# Side-chain swaps in a nanobody against molybdopterin synthase

The target is the catalytic subunit of a bacterial molybdopterin synthase.

Target sequence: MDITLTLAELKKKPGFADNVGMVLVHNGVVRGWSRKDHAPVTSVRVTPDRARMDAICRELEARPGIFCILAEAVEGECRPGDDLLFLVVAGDIRENVKAVFAELLDRIKAEAVIKQECTA

Starting nanobody, numbered sequentially rather than by an antibody scheme: EVQLVESGGGLVQPGRSLTLSCAASGFTFHNYSMGWYRQAPGKQRELVAAIDSKGTEYADSVKGRFTISRDNAKNSIYLQMNSLRPEDTALYYCAAKSLLNVGLVYWGQGTQVTVSS

Co-folded model of the target and the binder:
């Protein structure tokens, strides 16, 4: 995934220039340690629930001031340093965008992405 | 696994209508621009209609006659084709273009539309 190309495509959409003052991006990356116990992580298996991701994005895209939302998780095995999650929220002003971005991130991680860490 | 499954093609007389359907699975439907393309024998594949959350696009040759629509609950797009002409005869493909992985396009197998007397 290439955020620069994605931003270029978003800027071409009708209404972007009139309605977007902020784009926030989350690039979730596999960390070399587990949050649970600091054990070294050798890999992470990622299983996305894509129907649930779609539903969350559509719900939050309807919030005031939100232009669009994109969300994708990788599927399969990831190693430390690999990307595993990509979230984009574009909207009018930072108050609207920050609030929705925070909710999106929390709900996606809790409801739509299953991660299984392998530790040393 | 990504799947795009077209249906609704067939043989019809000029001036009649058809509706094409495309059911999508295996990806986050929201992240994609969806569309219909067609290819007649000996010709290049061409855009017919595209749809995303912000609007629709049509080839000049079909404006006013064809309408693309999207049903997010069913992960499906449709092409309503009215006032069909012999030059609309082609193999029609459903396509999904990723907005996050720019350059990635998935194609369906195609459904044949034949317009003849």
């Amino acid at each position: 995934m290439d955020i620069t190309l994605t931003l270029a495509e978003l800027k071409k959409k009708p209404g972007f220039a009139d309605n977007v003052g902020m784009v926030l991006v989350h690039n979730g990356v596999v960390r070399g340690w587990s949050r649970k116990d600091h054990a070294p992580v050798t890999s992470v298996r990622v299983t996305p629930d894509r129907a649930r991701m779609d539903a969350i994005c559509r719900e939050l895209e309807a919030r005031p001031g939100i232009f669009c939302i994109l969300a994708e998780a990788v599927e399969g095995e990831c190693r430390p340093g690999d990307d595993l999650l990509f979230l984009v929220v574009a909207g009018d002003i930072r108050e609207n965008v920050k609030a929705v971005f925070a909710e999106l991130l929390d709900r996606i991680k809790a409801e739509a992405v299953i991660k299984q860490e392998c530790t040393a | 696994e990504v799947q795009l499954v077209e249906s609704g093609g067939g043989l019809v007389q000029p001036g009649r209508s058809l509706t094409l359907s495309c059911a999508a699975s295996g990806f986050t439907f929201h992240n994609y621009s969806m569309g219909w393309y067609r290819q007649a024998p000996g010709k290049q594949r061409e855009l017919v209609a595209a749809i995303d959350s912000k609007g629709t696009e049509y080839a000049d040759s079909v404006k006013g006659r064809f309408t693309i629509s999207r049903d997010n609950a069913k992960n499906s797009i449709y092409l309503q084709m009215n006032s069909l002409r012999p030059e609309d005869t082609a193999l029609y493909y459903c396509a999904a273009k990723s907005l996050l992985n720019v350059g990635l396009v998935y194609w369906g197998q195609g459904t044949q539309v034949t317009v003849s007397s």

Every structure and outcome here is a computed prediction, and none has been measured in an experiment.

## G55D

Swapping G55 in the binder's CDR2 for aspartate is predicted to stabilize the complex relative to the starting design. The glycine has no consistent partner, and D55 only grazes target P14. Elsewhere, binder N101 comes to rest on target M1, while the backbone of binder L99 loses its hydrogen bond to target T6. These contacts do not clearly explain the gain. G55D is carried forward.

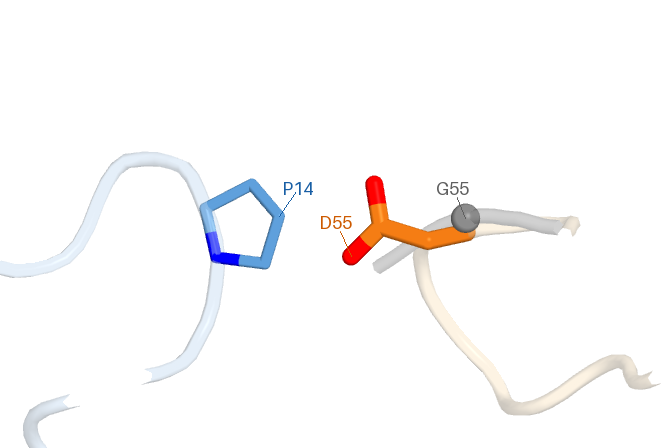
G55D beside target P14, with the old side chain in gray, the new one in orange and the target in blue. The close-ups each come from a single predicted structure, whose polar contacts are dashed; some don't hold up in repeat predictions, and the text doesn't count them.

## V102P

V102P, in CDR3, is predicted to destabilize the complex greatly compared with the best design so far. The valine lies against L5 and E9 on a target helix, whereas the proline variant cannot be placed reliably on the target. Proline restricts the backbone and removes its amide hydrogen, so it may distort the loop. V102 stays.

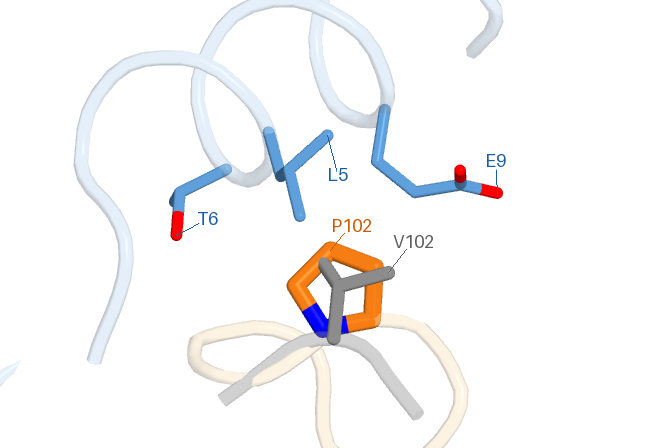
V102P with target L5, T6 and E9.

## L100R

A large predicted destabilization follows the CDR3 swap L100R. The leucine nestles among target M1, L70, A71 and E72, and its backbone hydrogen-bonds to target T6. With arginine, no dependable binding arrangement emerges. Despite the nearby glutamate, this largely nonpolar site probably has trouble burying a long, charged side chain. The swap is dropped.

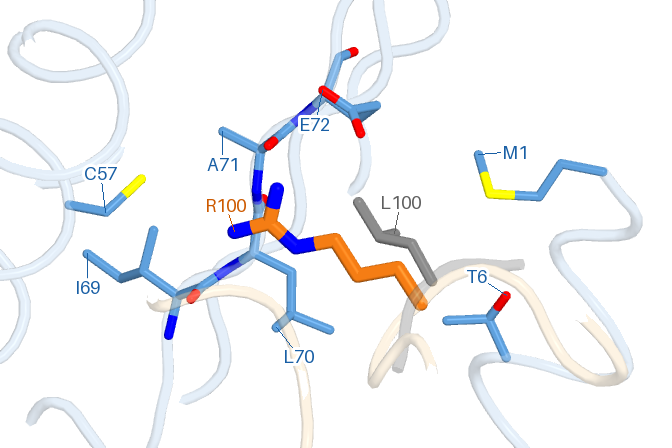
L100R laid onto the earlier design's pose, with target residues including M1, T6, L70, A71 and E72.

## S53R

Arginine in place of S53 in CDR2 is predicted to stabilize the complex. The serine hydrogen-bonds to E61 on a target helix. R53 lies along that glutamate, forms a salt bridge with it and also hydrogen-bonds to the backbone of target I69. Its length and branched, charged tip plausibly help by linking helix and strand. S53R joins G55D in the best design so far.

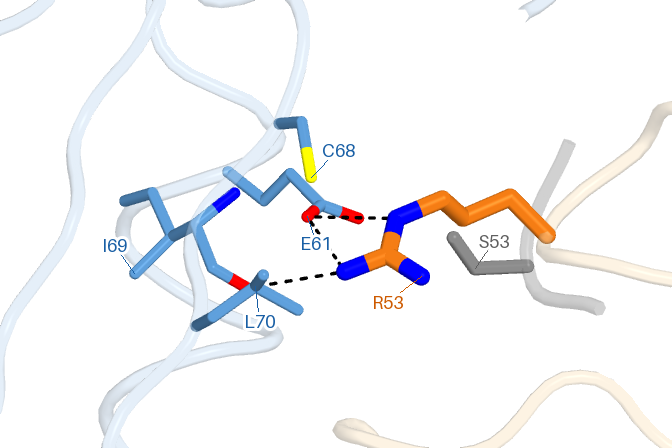
S53R among target E61, C68, I69 and L70.

## D52Y

The CDR2 variant D52Y is predicted to destabilize the complex. D52 forms a salt bridge with K13 in a target loop, and tyrosine can only lean against that lysine. Binder L99 also gains contact with K13, while hydrogen bonds from binder T28 to target E72 and from the binder's L100 backbone to target T6 disappear. The added packing seems a poor substitute for the charge pair, and D52 is kept.

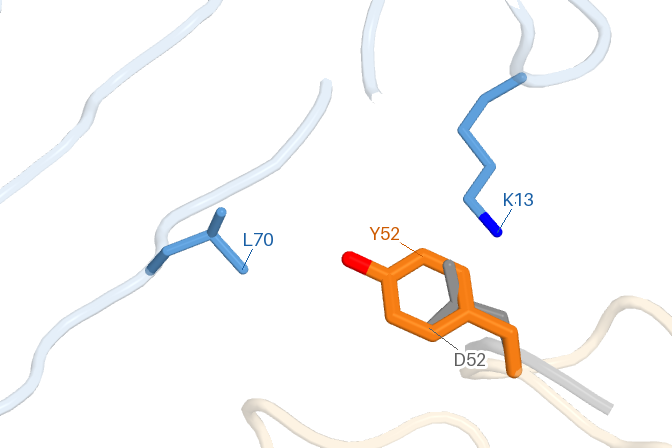
D52Y near target K13 and L70.

## G26D

In CDR1, G26D is predicted to make the complex less stable. Both glycine and aspartate merely brush target R50, so the opposite charges yield no salt bridge. Binder L99 picks up contact with target K13, and binder T28 loses its hydrogen bond to target E72. The local contacts leave the cause unclear. The swap is not retained.

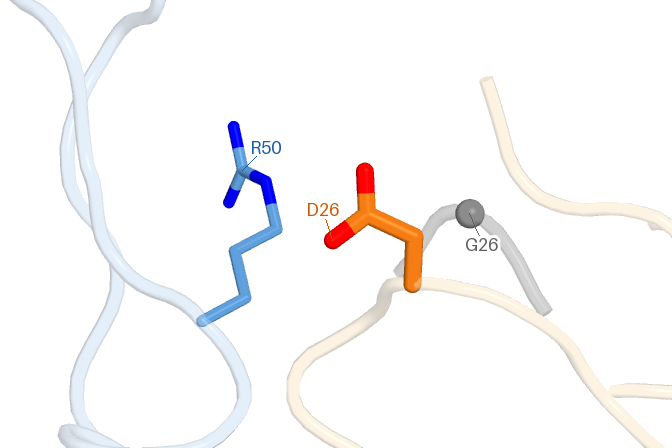
G26D and target R50.

## G26R

G26R, with the opposite charge, is also predicted to destabilize the complex. Contact with target R50 remains marginal. Binder T28, H30 and L99 gain packing against target M53, E61 and E9 respectively, but binder T28 and L100 lose their hydrogen bonds to target E72 and T6. Since either charge does worse, the loop may depend on glycine's small size or backbone freedom. G26 stays.

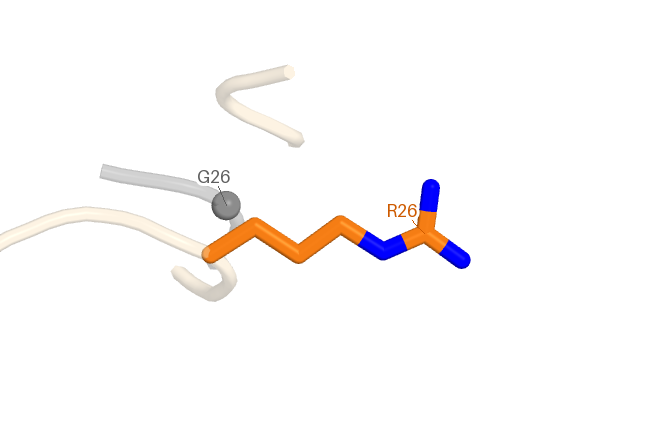
G26R, with no target residue near enough to be drawn.

## R53I

R53I leaves the predicted stability of the complex about the same. Isoleucine gives up the salt bridge to target E61 and the hydrogen bond to target I69, and only skims E61, C68 and L70. Meanwhile, binder K54 settles against target F67 and hydrogen-bonds to its backbone, binder T28 reaches target M53, and binder H30 leaves target R58. The gains nearby may offset the losses. The best design so far keeps R53.

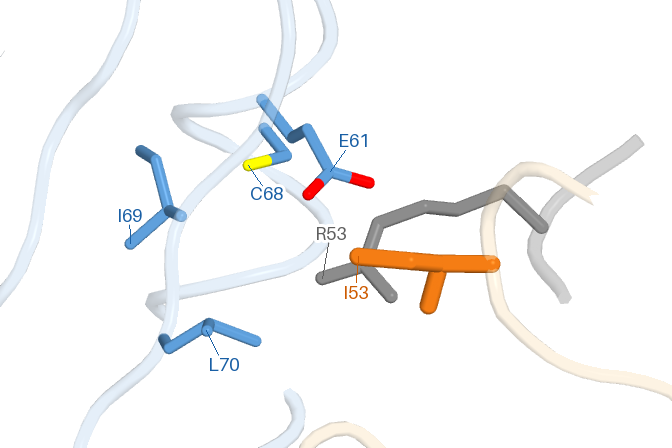
R53I with target E61, C68, I69 and L70.

## D52L

Leucine at binder position 52 is predicted to destabilize the complex severely. Like tyrosine, it trades the salt bridge with target K13 for simple packing, and a new hydrogen bond from binder N101 to the backbone of target M1 does not rescue it. Both variants suggest that the negative charge matters, although the contacts do not show why leucine costs more. D52 remains.

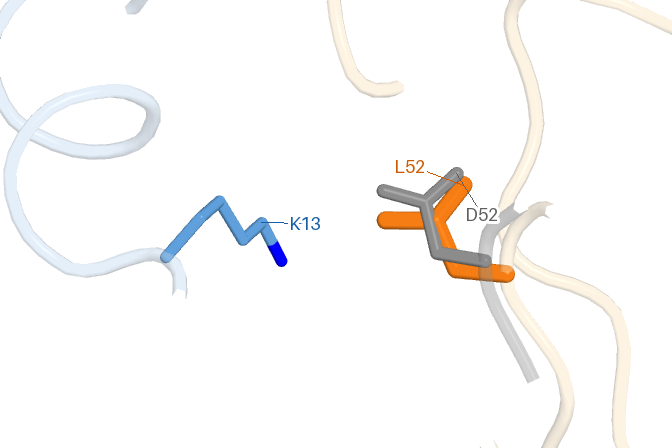
D52L next to target K13.

## N101D

The CDR3 swap N101D is predicted to destabilize the complex. Asparagine rests on target M1, which the similarly sized aspartate hardly reaches. Binder T28, H30 and L99 gain some packing, but binder R53 no longer lies along target E61, and the binder's L100 backbone loses its bond to target T6. A negative charge may be unwelcome beside the nonpolar methionine. The variant is set aside.

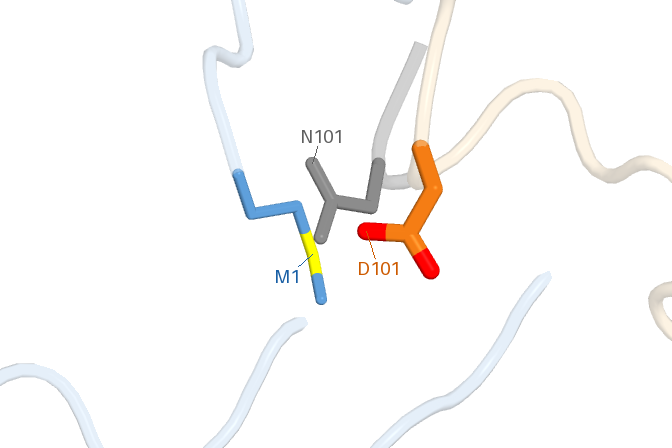
N101D beside target M1.

## L99P

With L99P in CDR3, the complex is predicted to lose stability. Proline preserves the leucine's contact with target L70, and the differences appear in CDR1. Binder H30 loses hydrogen bonds to target E61 and the I69 backbone. Binder T28 trades its bond to target E72 for one to the A71 backbone and meets target M53, while the binder's G26 backbone bonds to target R50. A stiffer CDR3 may shift how the whole nanobody sits. L99 is kept.

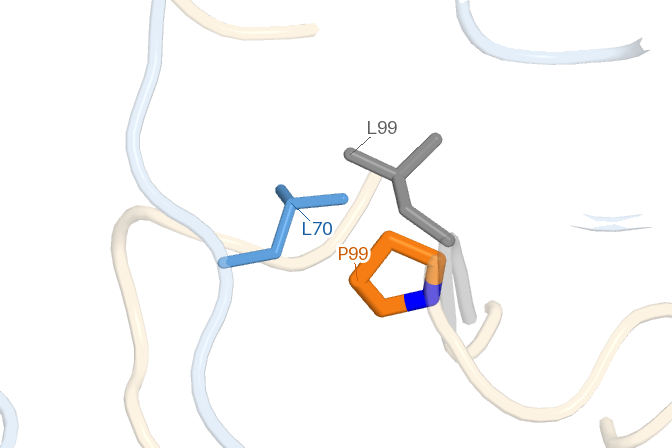
L99P and target L70.

## N101F

N101F is predicted to stabilize the complex. Where asparagine lies against target M1 alone, phenylalanine also reaches E72 and F86 on the target's strands, with no changes elsewhere. The ring probably covers nonpolar surface that the smaller amide leaves open, which also fits the poorer result with aspartate. N101F is carried forward with G55D and S53R.

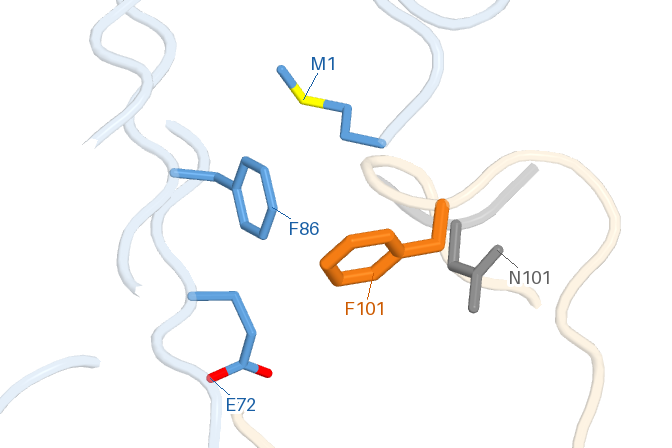
N101F among target M1, E72 and F86.

## V102K

Lysine in place of binder V102 is predicted to destabilize the complex sharply. Valine sits against target L5 and E9, and although lysine could in principle pair with E9, the variant has no trustworthy modelled placement. Together with the proline result, this suggests a need for a compact nonpolar residue with an ordinary backbone. V102 is retained.

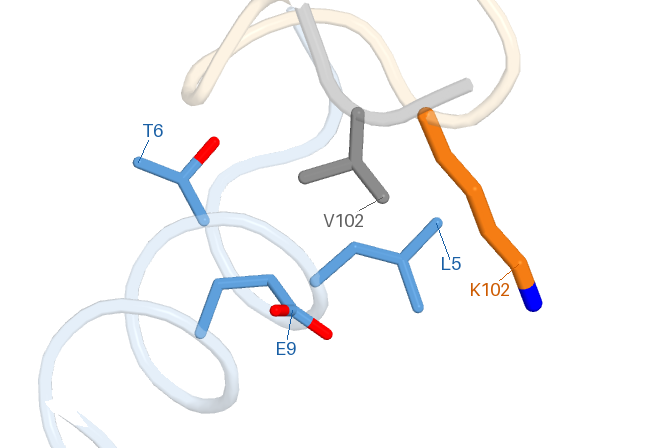
V102K laid onto the earlier design's pose, with target L5, T6 and E9.

## N31W

The CDR1 swap N31W brings a large predicted loss of stability. Asparagine hydrogen-bonds to the backbone of A71 in a target strand. The tryptophan variant's position on the target is too uncertain for its contacts to be read. A bulky ring probably cannot fit where the small amide approaches the backbone. N31 stays.

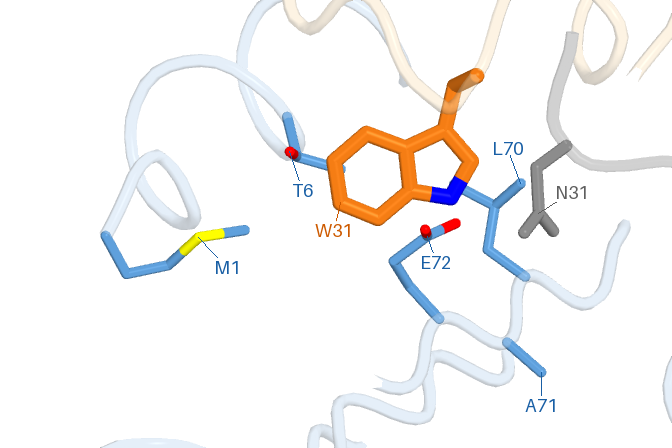
N31W with target M1, T6, L70, A71 and E72.

## R53K

R53K is predicted to destabilize the complex. Lysine keeps the salt bridge to target E61, lies against that residue and avoids arginine's close approach to the like-charged target K13. However, it lacks the hydrogen bond to the target's I69 backbone. That loss may matter here because, unlike in the isoleucine variant, no new contacts arise elsewhere to compensate. R53 is kept.

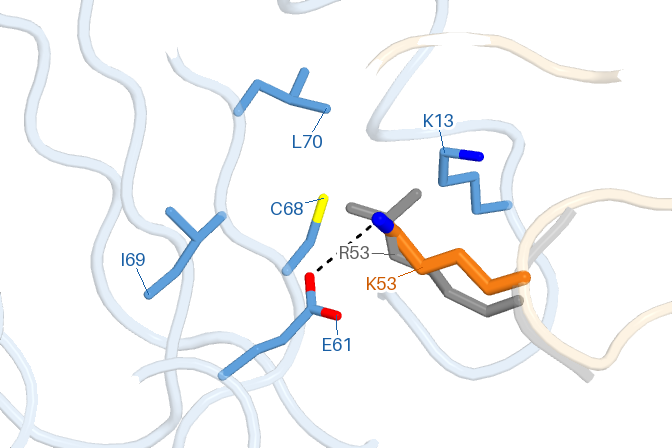
R53K near target K13, E61, C68, I69 and L70.

## T28V

Valine in place of T28 in CDR1 is predicted to stabilize the complex. Threonine touches target D54 and hydrogen-bonds to target E72. Valine, with a methyl in place of the hydroxyl, gives up that bond and fits against R50, M53 and D54 on the target helix. The backbone of binder F29 gains a hydrogen bond to D54, and binder H30 gains packing against target E61.

A closer fit to the helix appears to outweigh the lost bond, so its loss alone may not explain the earlier setbacks. T28V enters the best design so far.

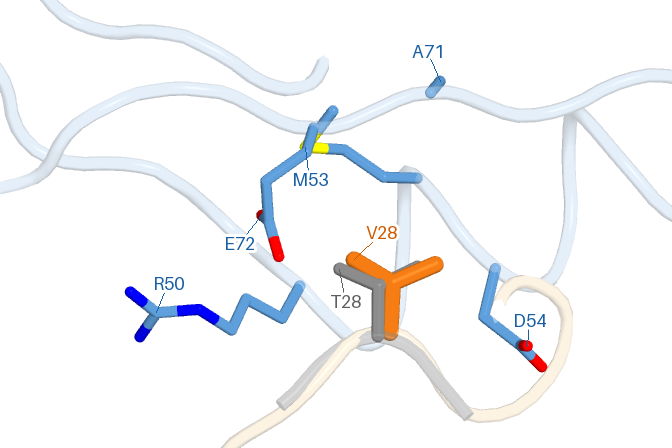
T28V with target R50, M53, D54, A71 and E72.

## F27Y

One position earlier in CDR1, F27Y is predicted to destabilize the complex. Phenylalanine only grazes target R50, whereas tyrosine makes fuller contact with it, and nothing else changes. The contacts do not account for the outcome, which shows that more contact need not mean a better prediction. F27 remains.

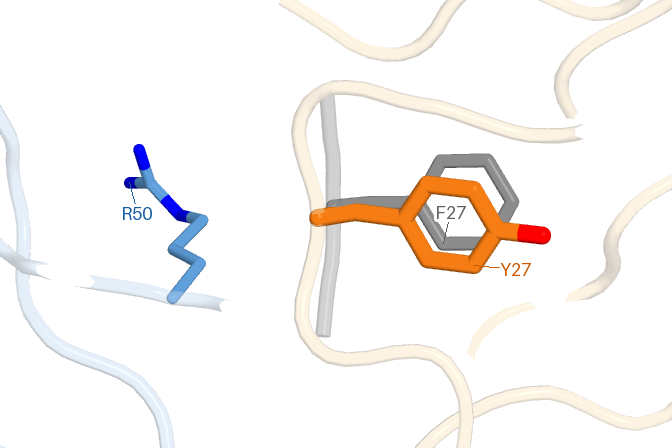
F27Y beside target R50.

## R53H

Predicted stability also falls with R53H. Histidine touches and hydrogen-bonds to target E61, but the salt bridge and the bond to the target's I69 backbone are gone, as is the packing of binder H30 against E61. Shorter and mostly neutral, histidine seems unable to span helix and strand, and it brings none of the compensation seen with isoleucine. R53 stays.

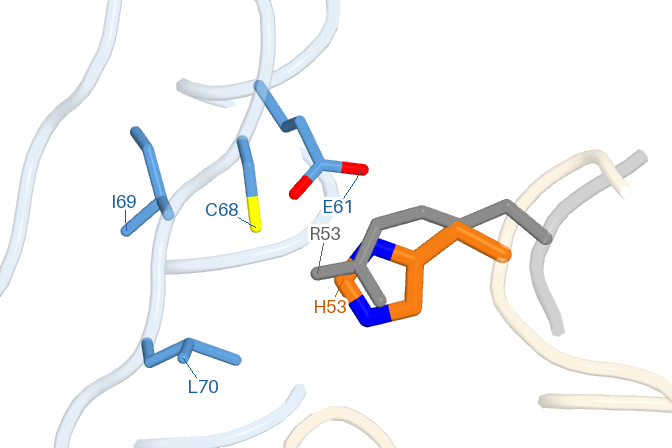
R53H among target E61, C68, I69 and L70.

## F101D

F101D, in CDR3, is predicted to destabilize the complex greatly. The ring's packing against target M1, E72 and F86 shrinks to a glancing contact with M1. The backbones of binder F29 and L100 lose their hydrogen bonds to target D54 and T6. Binder L99 gains a backbone bond to T6 and contact with target E9 and L10, but these do not make up the difference. The likely costs are the uncovered nonpolar patch and a negative charge near target E72. F101 is kept.

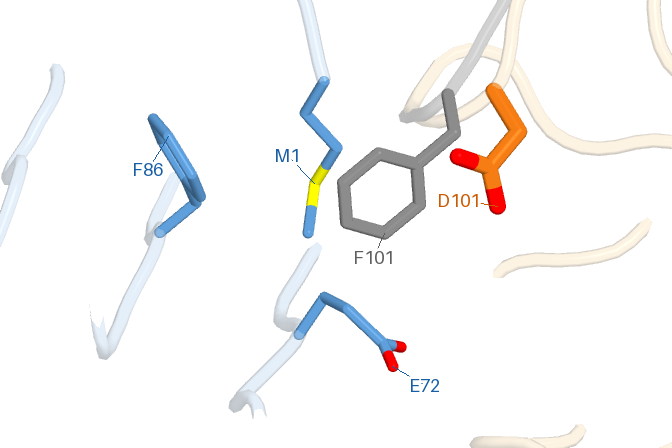
F101D with target M1, E72 and F86.

## Final design

The best design overall combines T28V, S53R, G55D and N101F. It is predicted to form a far more stable complex than the starting nanobody, and its interface is modelled with confidence.

Final sequence: EVQLVESGGGLVQPGRSLTLSCAASGFVFHNYSMGWYRQAPGKQRELVAAIDRKDTEYADSVKGRFTISRDNAKNSIYLQMNSLRPEDTALYYCAAKSLLFVGLVYWGQGTQVTVSS

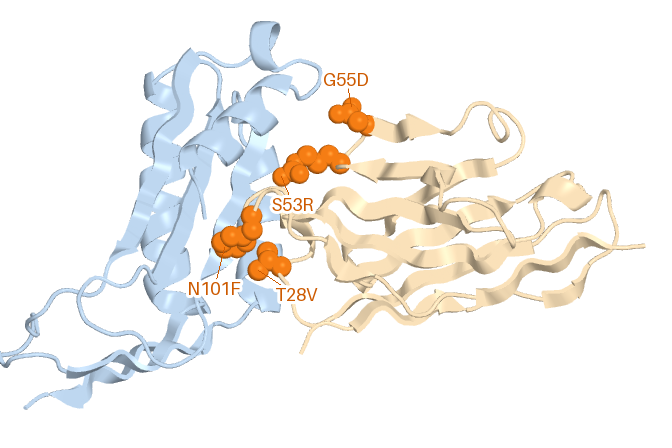
The whole final complex, with the target in pale blue, the binder in pale orange and the side chains changed by T28V, S53R, G55D and N101F as orange spheres.

## What this target wants from a binder

The predictions favor a nonpolar stretch in CDR3. Binder L99 meets target L70, L100 fits between target M1 and the L70–E72 strand, aromatic F101 covers target M1, E72 and F86, and compact V102 rests on target L5 and E9.

In CDR1, they favor a small nonpolar residue at position 28, against target R50, M53 and D54, and a small polar one at 31, bonded to the target's A71 backbone. Binder F29 and H30 also hold the helix around target D54, and framework N72 touches target R58, but no variant tests these positions.

In CDR2, they favor complementary charges, with binder D52 facing target K13 and binder R53 reaching both target E61 and the I69 backbone. Charge alone does not explain position 53, since lysine does worse while isoleucine does about as well. Aspartate is preferred to glycine at 55, for unclear reasons.

The predictions argue against the charged residues tried at binder positions 100 to 102, proline at 99 or 102, a bulky ring at 31 and loss of the acid at 52. At the edge of the interface, they favor leaving binder G26 and F27 as they are.